# Side-chain substitutions in a minibinder against a DUF1273 domain-containing protein

The starting design was a 64-residue minibinder that laid its first and third helices against a largely helical surface of a DUF1273 domain-containing protein from Actinomycetota. All structures and outcomes described here were computed, and none was measured experimentally.

Target sequence: MTRIGITGHIHLTDETIDLVHTALQERLRPYDTCLTGVSCLAPGADTIFAGTVLALGGRLEVILPARSYRNQALPTDRLSTFDSLLNRASSVRVMPYARPSPTAYRAANGAVLAAIDRLLAVWDGATGDPGSTADTVHAAKTLAIPVEIIWPLGAQRSRI

Starting binder sequence: DARDFMEALLRKFQKRSGRNTSALEEALKEFDAQPEGSGDEEEEEAEDELFNRFWDEFLEFEPQ

Folding the sequences together gives this model.
Amino acid sequence: MTRIGITGHIHLTDETIDLVHTALQERLRPYDTCLTGVSCLAPGADTIFAGTVLALGGRLEVILPARSYRNQALPTDRLSTFDSLLNRASSVRVMPYARPSPTAYRAANGAVLAAIDRLLAVWDGATGDPGSTADTVHAAKTLAIPVEIIWPLGAQRSRI
Amino acid sequence: DARDFMEALLRKFQKRSGRNTSALEEALKEFDAQPEGSGDEEEEEAEDELFNRFWDEFLEFEPQ
Repeated sequence: MTRIGITGHIHLTDETIDLVHTALQERLRPYDTCLTGVSCLAPGADTIFAGTVLALGGRLEVILPARSYRNQALPTDRLSTFDSLLNRASSVRVMPYARPSPTAYRAANGAVLAAIDRLLAVWDGATGDPGSTADTVHAAKTLAIPVEIIWPLGAQRSRI
Repeated sequence: DARDFMEALLRKFQKRSGRNTSALEEALKEFDAQPEGSGDEEEEEAEDELFNRFWDEFLEFEPQ
């Protein structure tokens, strides 16, 4: 059983979502039924990954950054997808924070790293604030966790 | 709680790296030394600051 985590950008163009979905399918397919995916179910990378894991017949484990994450952090138009994926998860762990915050996101990323053997990062290489994709990739490398960068040719972040 | 995942991360780092983790162990001890309280906003800010120091200390290690 291989445990694979996800980190990555939230805001991706529609074309990029399709490109990332295809790339994730190609990278995850060899693990077959021995796949456990660990995701925080953020929009973008996390959501695409979770759907891909389940579609391949893998197990999904979810780590929510805070108790109010669904209602305070997620756009209304993402809630149906979030609920569907969450209901199909094999397990759900909620970090000990009431509300979303940079600290809560960092802690959730740390919990993902503690639980995985490998990390996939949907990432254009840009640095960012604490708790960013760049920080998570750095932390994974410090832990000697193999990191695979997923940024297909033509991929672009969106502003929203 | 926040302590549980800090400890899990530290144990994973110790197992995989073999590096000296005394600074991280001391940061975790500082977290454990926090007074048990009602969980008001001032206590949450103090715990957040301790966790952020732990994480920042961890990120100062060079990647393997």

On the binder's first helix, Phe5 rested against target Met95 and Pro96, Leu9 and Phe13 met target Leu143, and Lys12 and Arg16 formed hydrogen bonds to the target backbone. The third helix placed Phe51, Trp55, Phe58 and Leu59 along the target surface from Thr103 and Arg106 to Leu143, while binder Asn52 and Asp56 made polar contacts with Arg106.

Each round modified the incumbent, the best design so far. Throughout, residues numbered up to 64 belong to the binder and higher numbers to the target.

## 1. F5L/F58M/F61I

Relative to the starting design, F5L/F58M/F61I greatly strengthened the predicted association, and the variant became the incumbent. Phe5 had lain against target Met95 and Pro96, whereas Leu5 settled on Ala107, Gly110 and Ala111, whose minimal side chains leave room for a nonpolar partner. Met58 kept Leu143 but gave up Ala139 and Thr142, and position 61 remained peripheral.

Nearby, binder Leu9 moved from Leu143 to Gly110 and Trp55 gained a hydrogen bond to Asp135, although Leu59 lost its backbone bond to His138. The first helix may have seated better, but no single substitution could be credited.

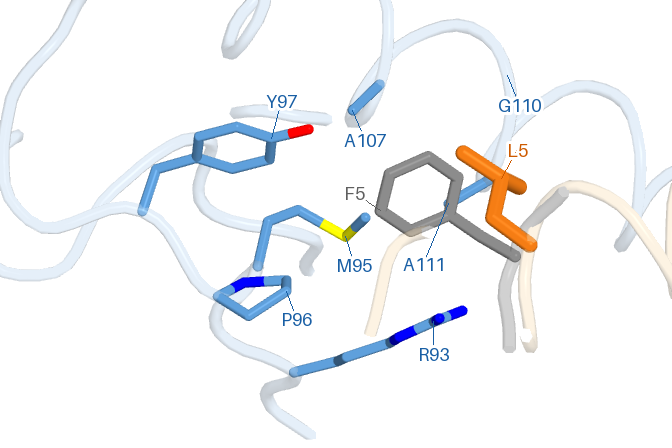
F5L is shown near target Met95, Pro96, Ala107, Gly110 and Ala111, with the old side chain gray, the new one orange and target residues blue. Only one of the repeated predictions is pictured each time, with dashes for its possible hydrogen bonds; a bond that most other predictions lack is treated as absent in the text.

## 2. F13K/R19L/F51S

The F13K/R19L/F51S variant was predicted to be a far weaker binder than the incumbent. It could not be placed reliably on the target, so its contacts were unknown. Phe13 had covered Thr142 and Leu143, the loop residue Arg19 had bonded to the Thr142 backbone, and Phe51 had spanned Thr103, Arg106 and Ala107. Two aromatic rings and a hydrogen-bond donor disappeared together, leaving the cause unresolved.

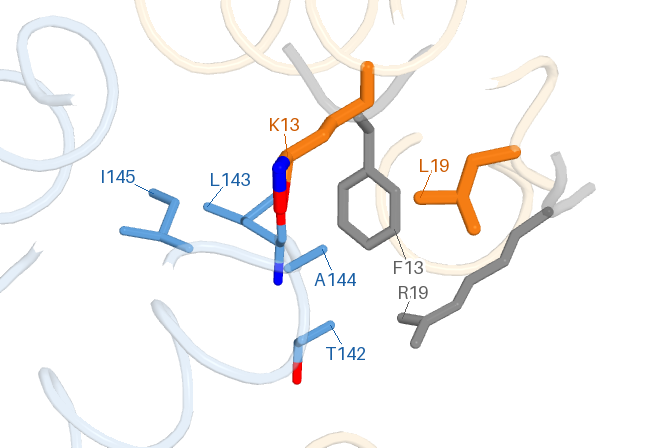
F13K and R19L are shown beside target Thr142, Leu143, Ala144 and Ile145.

## 3. F13Y/N52S/W55F

As I read the prediction, F13Y/N52S/W55F was a large loss for binding. Again no dependable pose emerged. Tyrosine added a hydroxyl to the ring that had met Leu143, and serine shortened the side chain that had bonded to Thr103 and Arg106. Phenylalanine lacked both the breadth of Trp55 and its indole NH, the donor to Asp135. Any of these changes could have contributed.

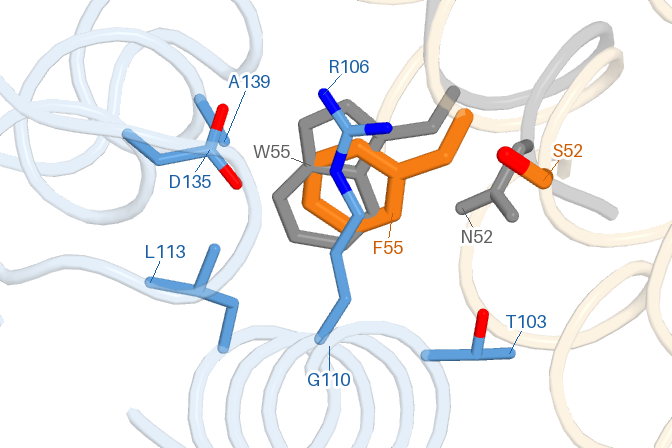
W55F and N52S are shown with target Thr103, Arg106, Gly110, Asp135 and Ala139.

## 4. A2L

With A2L made, the binder was expected to bind better, and the substitution was retained. Ala2, at the start of the first helix, had only grazed target Pro96 and Tyr97, and leucine extended this light contact to Ala107. Binder Asp48 gained packing and a hydrogen bond with Tyr97, while Phe51 lost Thr103. The larger nonpolar side chain may have helped this edge settle, though its own contacts explained little.

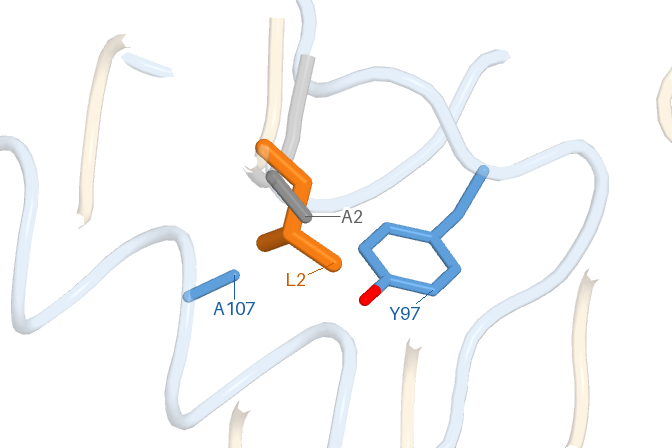
A2L is shown near target Tyr97 and Ala107.

## 5. D48S

The computed effect of D48S on binding was neutral, and the incumbent stood. Asp48, on the third helix, had bonded to target Tyr97 and leaned against both Tyr97 and Thr103; the shorter serine scarcely reached either. These contacts apparently added little, perhaps because water competes well for polar groups at an interface rim.

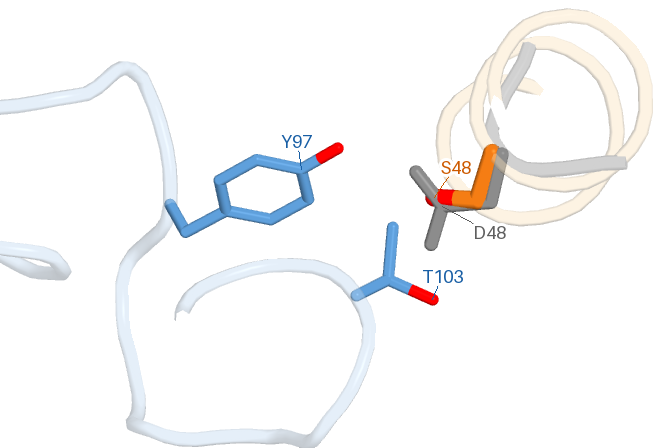
D48S is shown with target Tyr97 and Thr103.

## 6. D1S/N52E/D56E

For the binder carrying D1S/N52E/D56E, the predicted association was on par with the incumbent, which was kept. Ser1 forfeited the terminal salt bridge to target Arg93. Glu52 preserved the hydrogen bond to Thr103 and formed a salt bridge with Arg106, while Glu56 maintained the one Asp56 had made. The flexible arginine seemed to accommodate longer acidic partners, although gains and losses may have cancelled.

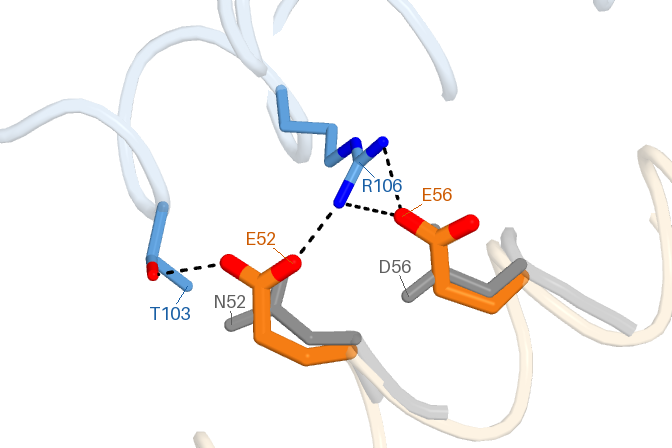
N52E and D56E are shown with target Thr103 and Arg106.

## 7. F51M

Relative to the incumbent, F51M sharply weakened the modelled association. Phe51 had lain against target Arg106 and Ala107, but methionine contacted only Thr103, and binder Asp48 lost its hold on Tyr97. A flat, rigid ring can cover an arginine side chain and an adjacent alanine at once, which a flexible thioether probably could not reproduce.

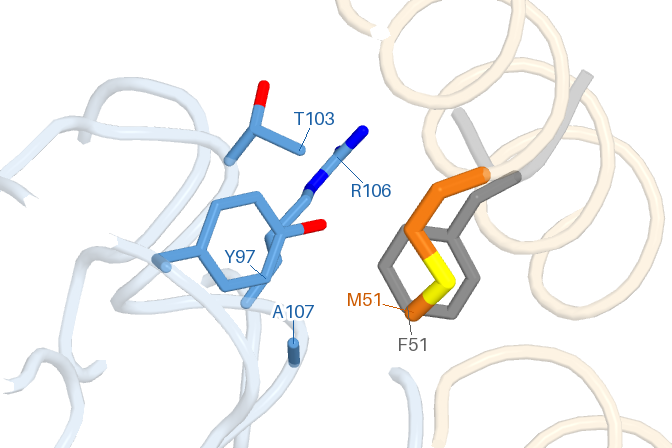
F51M is shown with target Tyr97, Thr103, Arg106 and Ala107.

## 8. E44A

The E44A variant was predicted to bind about as well as the incumbent and was not adopted. Neither glutamate nor alanine at this third-helix position made a persistent contact with the target, so removing the charge disturbed no evident interaction.

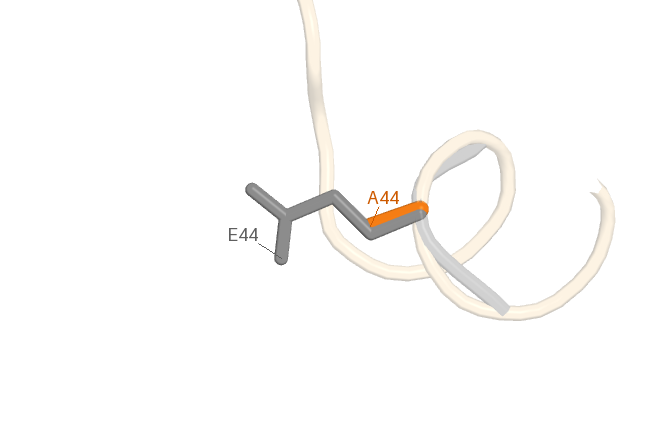
E44A is shown with no target residue close enough to be drawn.

## 9. L2Y/F13R/D56E

On my reading of the model, L2Y/F13R/D56E made no real difference to binding, and the incumbent remained. Tyr2 reached target Thr103 in place of the light contacts of leucine, and binder Asp48 lost Tyr97. Arg13 released Thr142 but still lay against Leu143, presumably through its aliphatic stem, and Glu56 kept the Arg106 salt bridge. In this combination, position 13 did not need an aromatic ring.

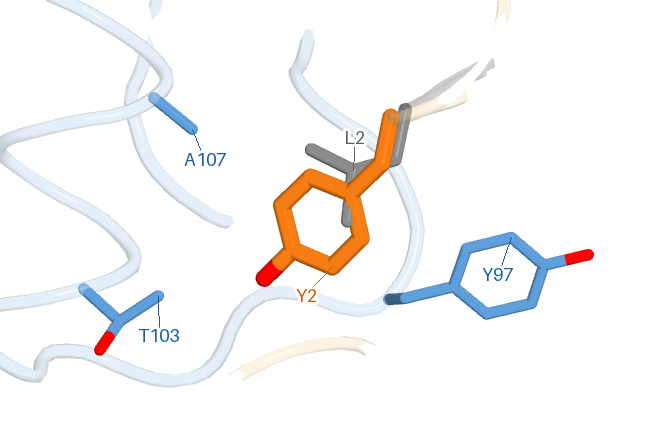
L2Y is shown near target Tyr97, Thr103 and Ala107.

## 10. L59I

With L59I in place, the binder was expected to bind equally well, so leucine stayed. Both isomers, near the end of the third helix, rested on target His138 and Ala139. This patch seemed indifferent to where the side chain branched.

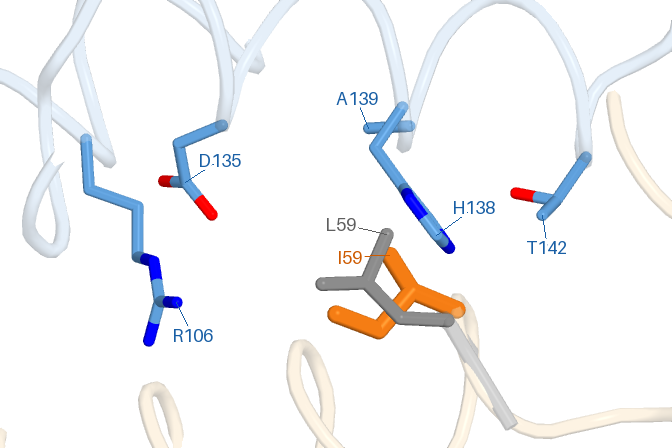
L59I is shown with target His138, Ala139 and neighbouring residues.

## 11. F51L

The predicted effect of F51L on binding was negative. Leucine kept target Ala107 but lost Arg106, and binder Asp48 no longer packed against Tyr97. The penalty was smaller than with methionine, which had lost both partners of Phe51. Together, the two variants suggested that hydrophobicity alone was insufficient and that the ring's coverage of both residues mattered.

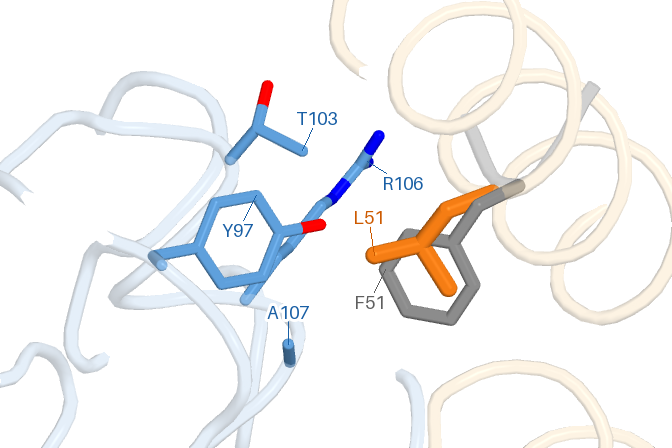
F51L is shown with target Tyr97, Thr103, Arg106 and Ala107.

## 12. S17T

For the binder carrying S17T, the computed association was favored over the incumbent, and the substitution was carried forward. Ser17, late in the first helix, had made no lasting contact, whereas threonine packed against target Leu143. Its extra methyl group probably added nonpolar cover to that leucine. Binder Asp48 lost its packing on Tyr97 but kept the hydrogen bond.

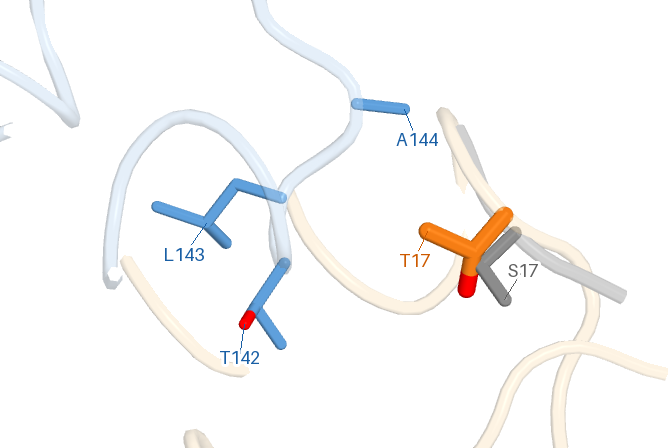
S17T is shown with target Thr142, Leu143 and Ala144.

## 13. T17N

Relative to the new incumbent, T17N weakened the predicted association. Asparagine exchanged the packing on target Leu143 for a hydrogen bond to the Thr142 backbone, and binder Arg16 lost contact with Ile145. The new bond apparently did not repay the lost nonpolar contacts, consistent with the advantage of threonine over serine.

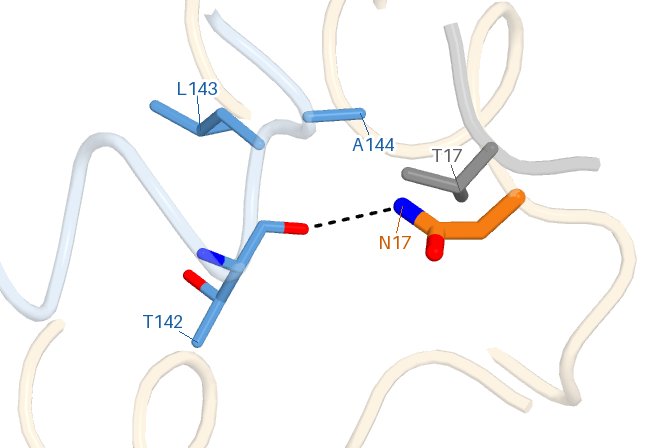
T17N is shown with target Thr142, Leu143 and Ala144.

## 14. D48S

The D48S variant, now built on the Thr17 design, was modelled as an equivalent binder, and aspartate was kept. Serine again gave up the hydrogen bond to target Tyr97 and the packing on Thr103. Agreement across two backgrounds supported the view that these contacts were dispensable.

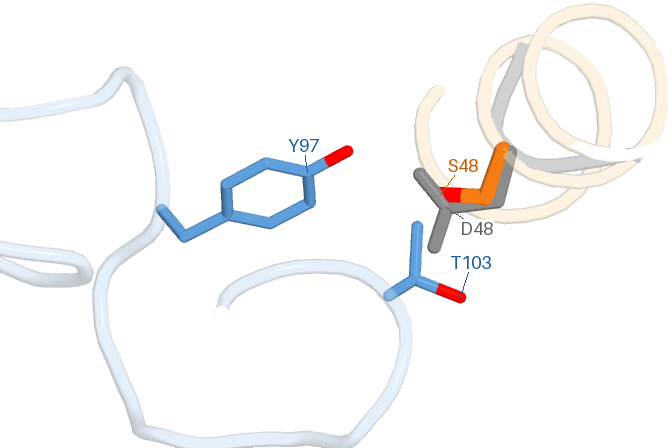
D48S is shown beside target Tyr97 and Thr103.

## 15. L59V

As I interpret the prediction, L59V was neither a gain nor a loss for binding, and it was set aside. The shorter valine held target Ala139 but no longer reached His138. Taken with the isoleucine result, this suggested that a modest aliphatic group on Ala139 was sufficient.

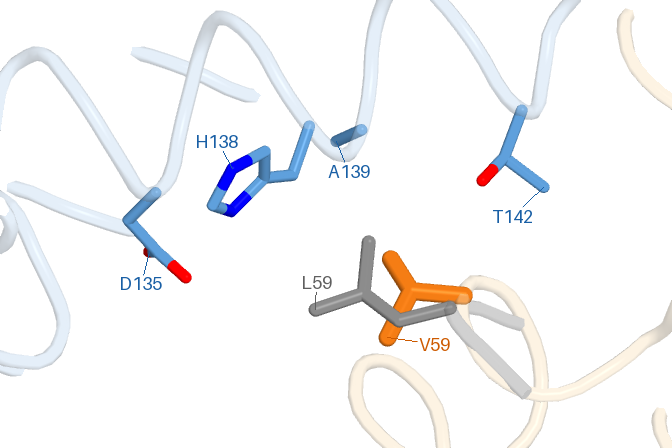
L59V is shown with target Asp135, His138, Ala139 and Thr142.

## 16. K12F

Once K12F was made, the binder was expected to bind far worse. Lys12, on the first helix, had bonded to the backbone of target Leu113, Ala114 and Ile116 while lying against Ala114 and Ile145. Carbonyls exposed at the end of a helix make a natural site for an ammonium group, and phenylalanine could donate nothing to them.

The ring packed on Leu143 and Ile145 instead, and binder Leu9, Arg16 and Thr17 each lost a contact. The lysine therefore appeared to anchor the surrounding helix.

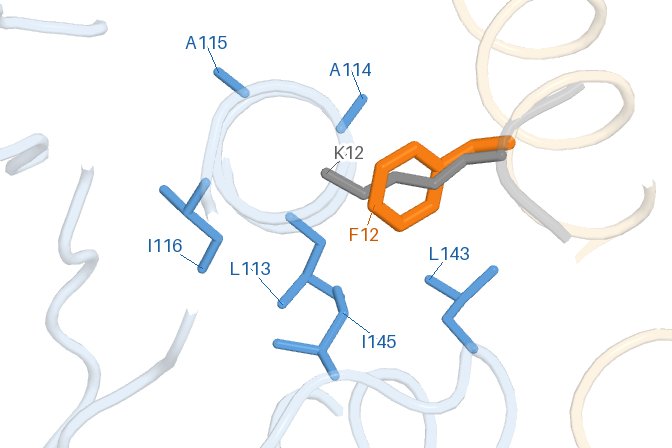
K12F is shown with target Leu113, Ala114, Ile116, Leu143 and Ile145.

## 17. F13L

The modelled effect of F13L on binding was neutral, and phenylalanine was retained. Leucine preserved the packing on target Thr142 and Leu143, although binder Arg16 lost Ile145 and Thr17 lost Leu143. Those contacts were thus not essential in every setting. As with arginine in round 9, nonpolar contact with Leu143 seemed to suffice at position 13.

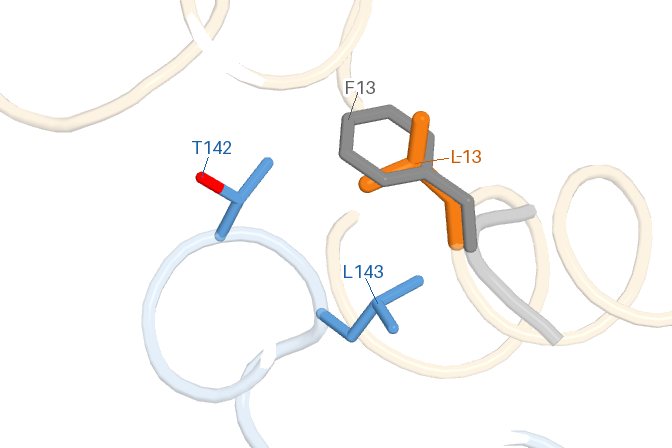
F13L is shown with target Thr142 and Leu143.

## 18. R16V

For the binder carrying R16V, the predicted association was disfavored relative to the incumbent. Valine still touched target Ala144 but lost the arginine's hydrogen bond to that backbone and its packing on Ile145. Binder Lys12 also lost its bonds to Leu113 and Ala114, and Thr17 left Leu143. A long hydrogen-bond donor probably suited this target loop and helped keep the neighbouring lysine in position.

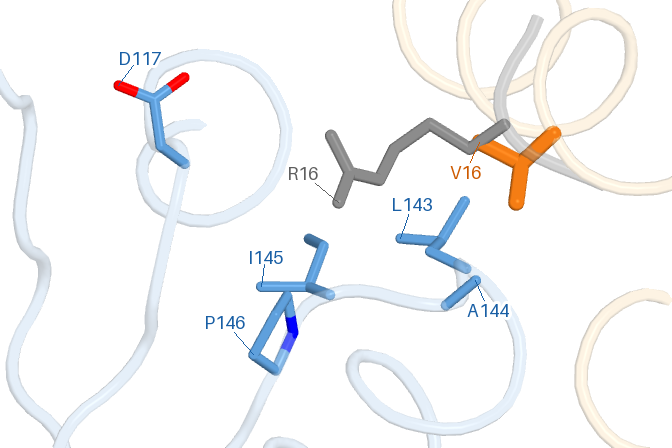
R16V is shown with target Leu143, Ala144, Ile145 and neighbouring residues.

## The resulting design and the preferences of the target

The best design came from round 12 and carried A2L/F5L/S17T/F58M/F61I. It had a confidently modelled interface and was predicted to bind far better than the starting design.

Final binder sequence: DLRDLMEALLRKFQKRTGRNTSALEEALKEFDAQPEGSGDEEEEEAEDELFNRFWDEMLEIEPQ

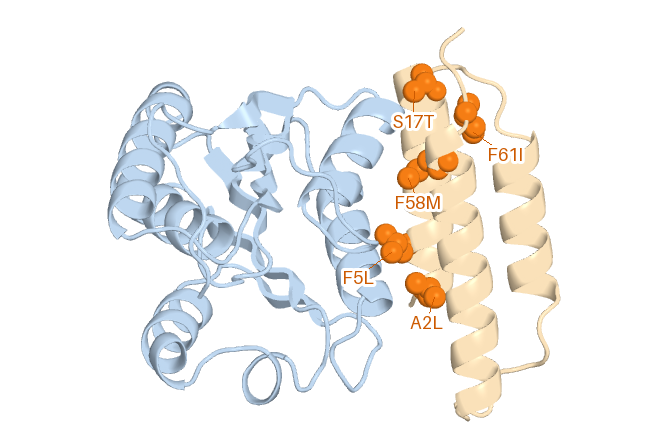
The final complex is shown with the target pale blue, the binder pale orange and the side chains that differ from the start as orange spheres.

The predictions most clearly favored lysine at binder position 12, facing the backbone of target Leu113, Ala114 and Ile116, and phenylalanine at 51, covering Arg106 and Ala107. They also favored a long donor such as Arg16 at the Ala144 backbone, threonine at 17 against Leu143, and leucine over alanine at 2. Leu5 and Leu9 covered the small residues around Gly110, Met58 met Leu143, and Trp55 stretched from Arg106 to Asp135 and Ala139, although none of these was tested alone.

The predictions tolerated leucine at 13, isoleucine or valine at 59, alanine at 44 and serine at 48, as well as glutamates at 52 and 56 within combined substitutions. They argued against replacing Lys12 or Arg16 with the nonpolar residues tried, exchanging Phe51 for methionine or leucine, and trading the packing of Thr17 for an asparagine hydrogen bond.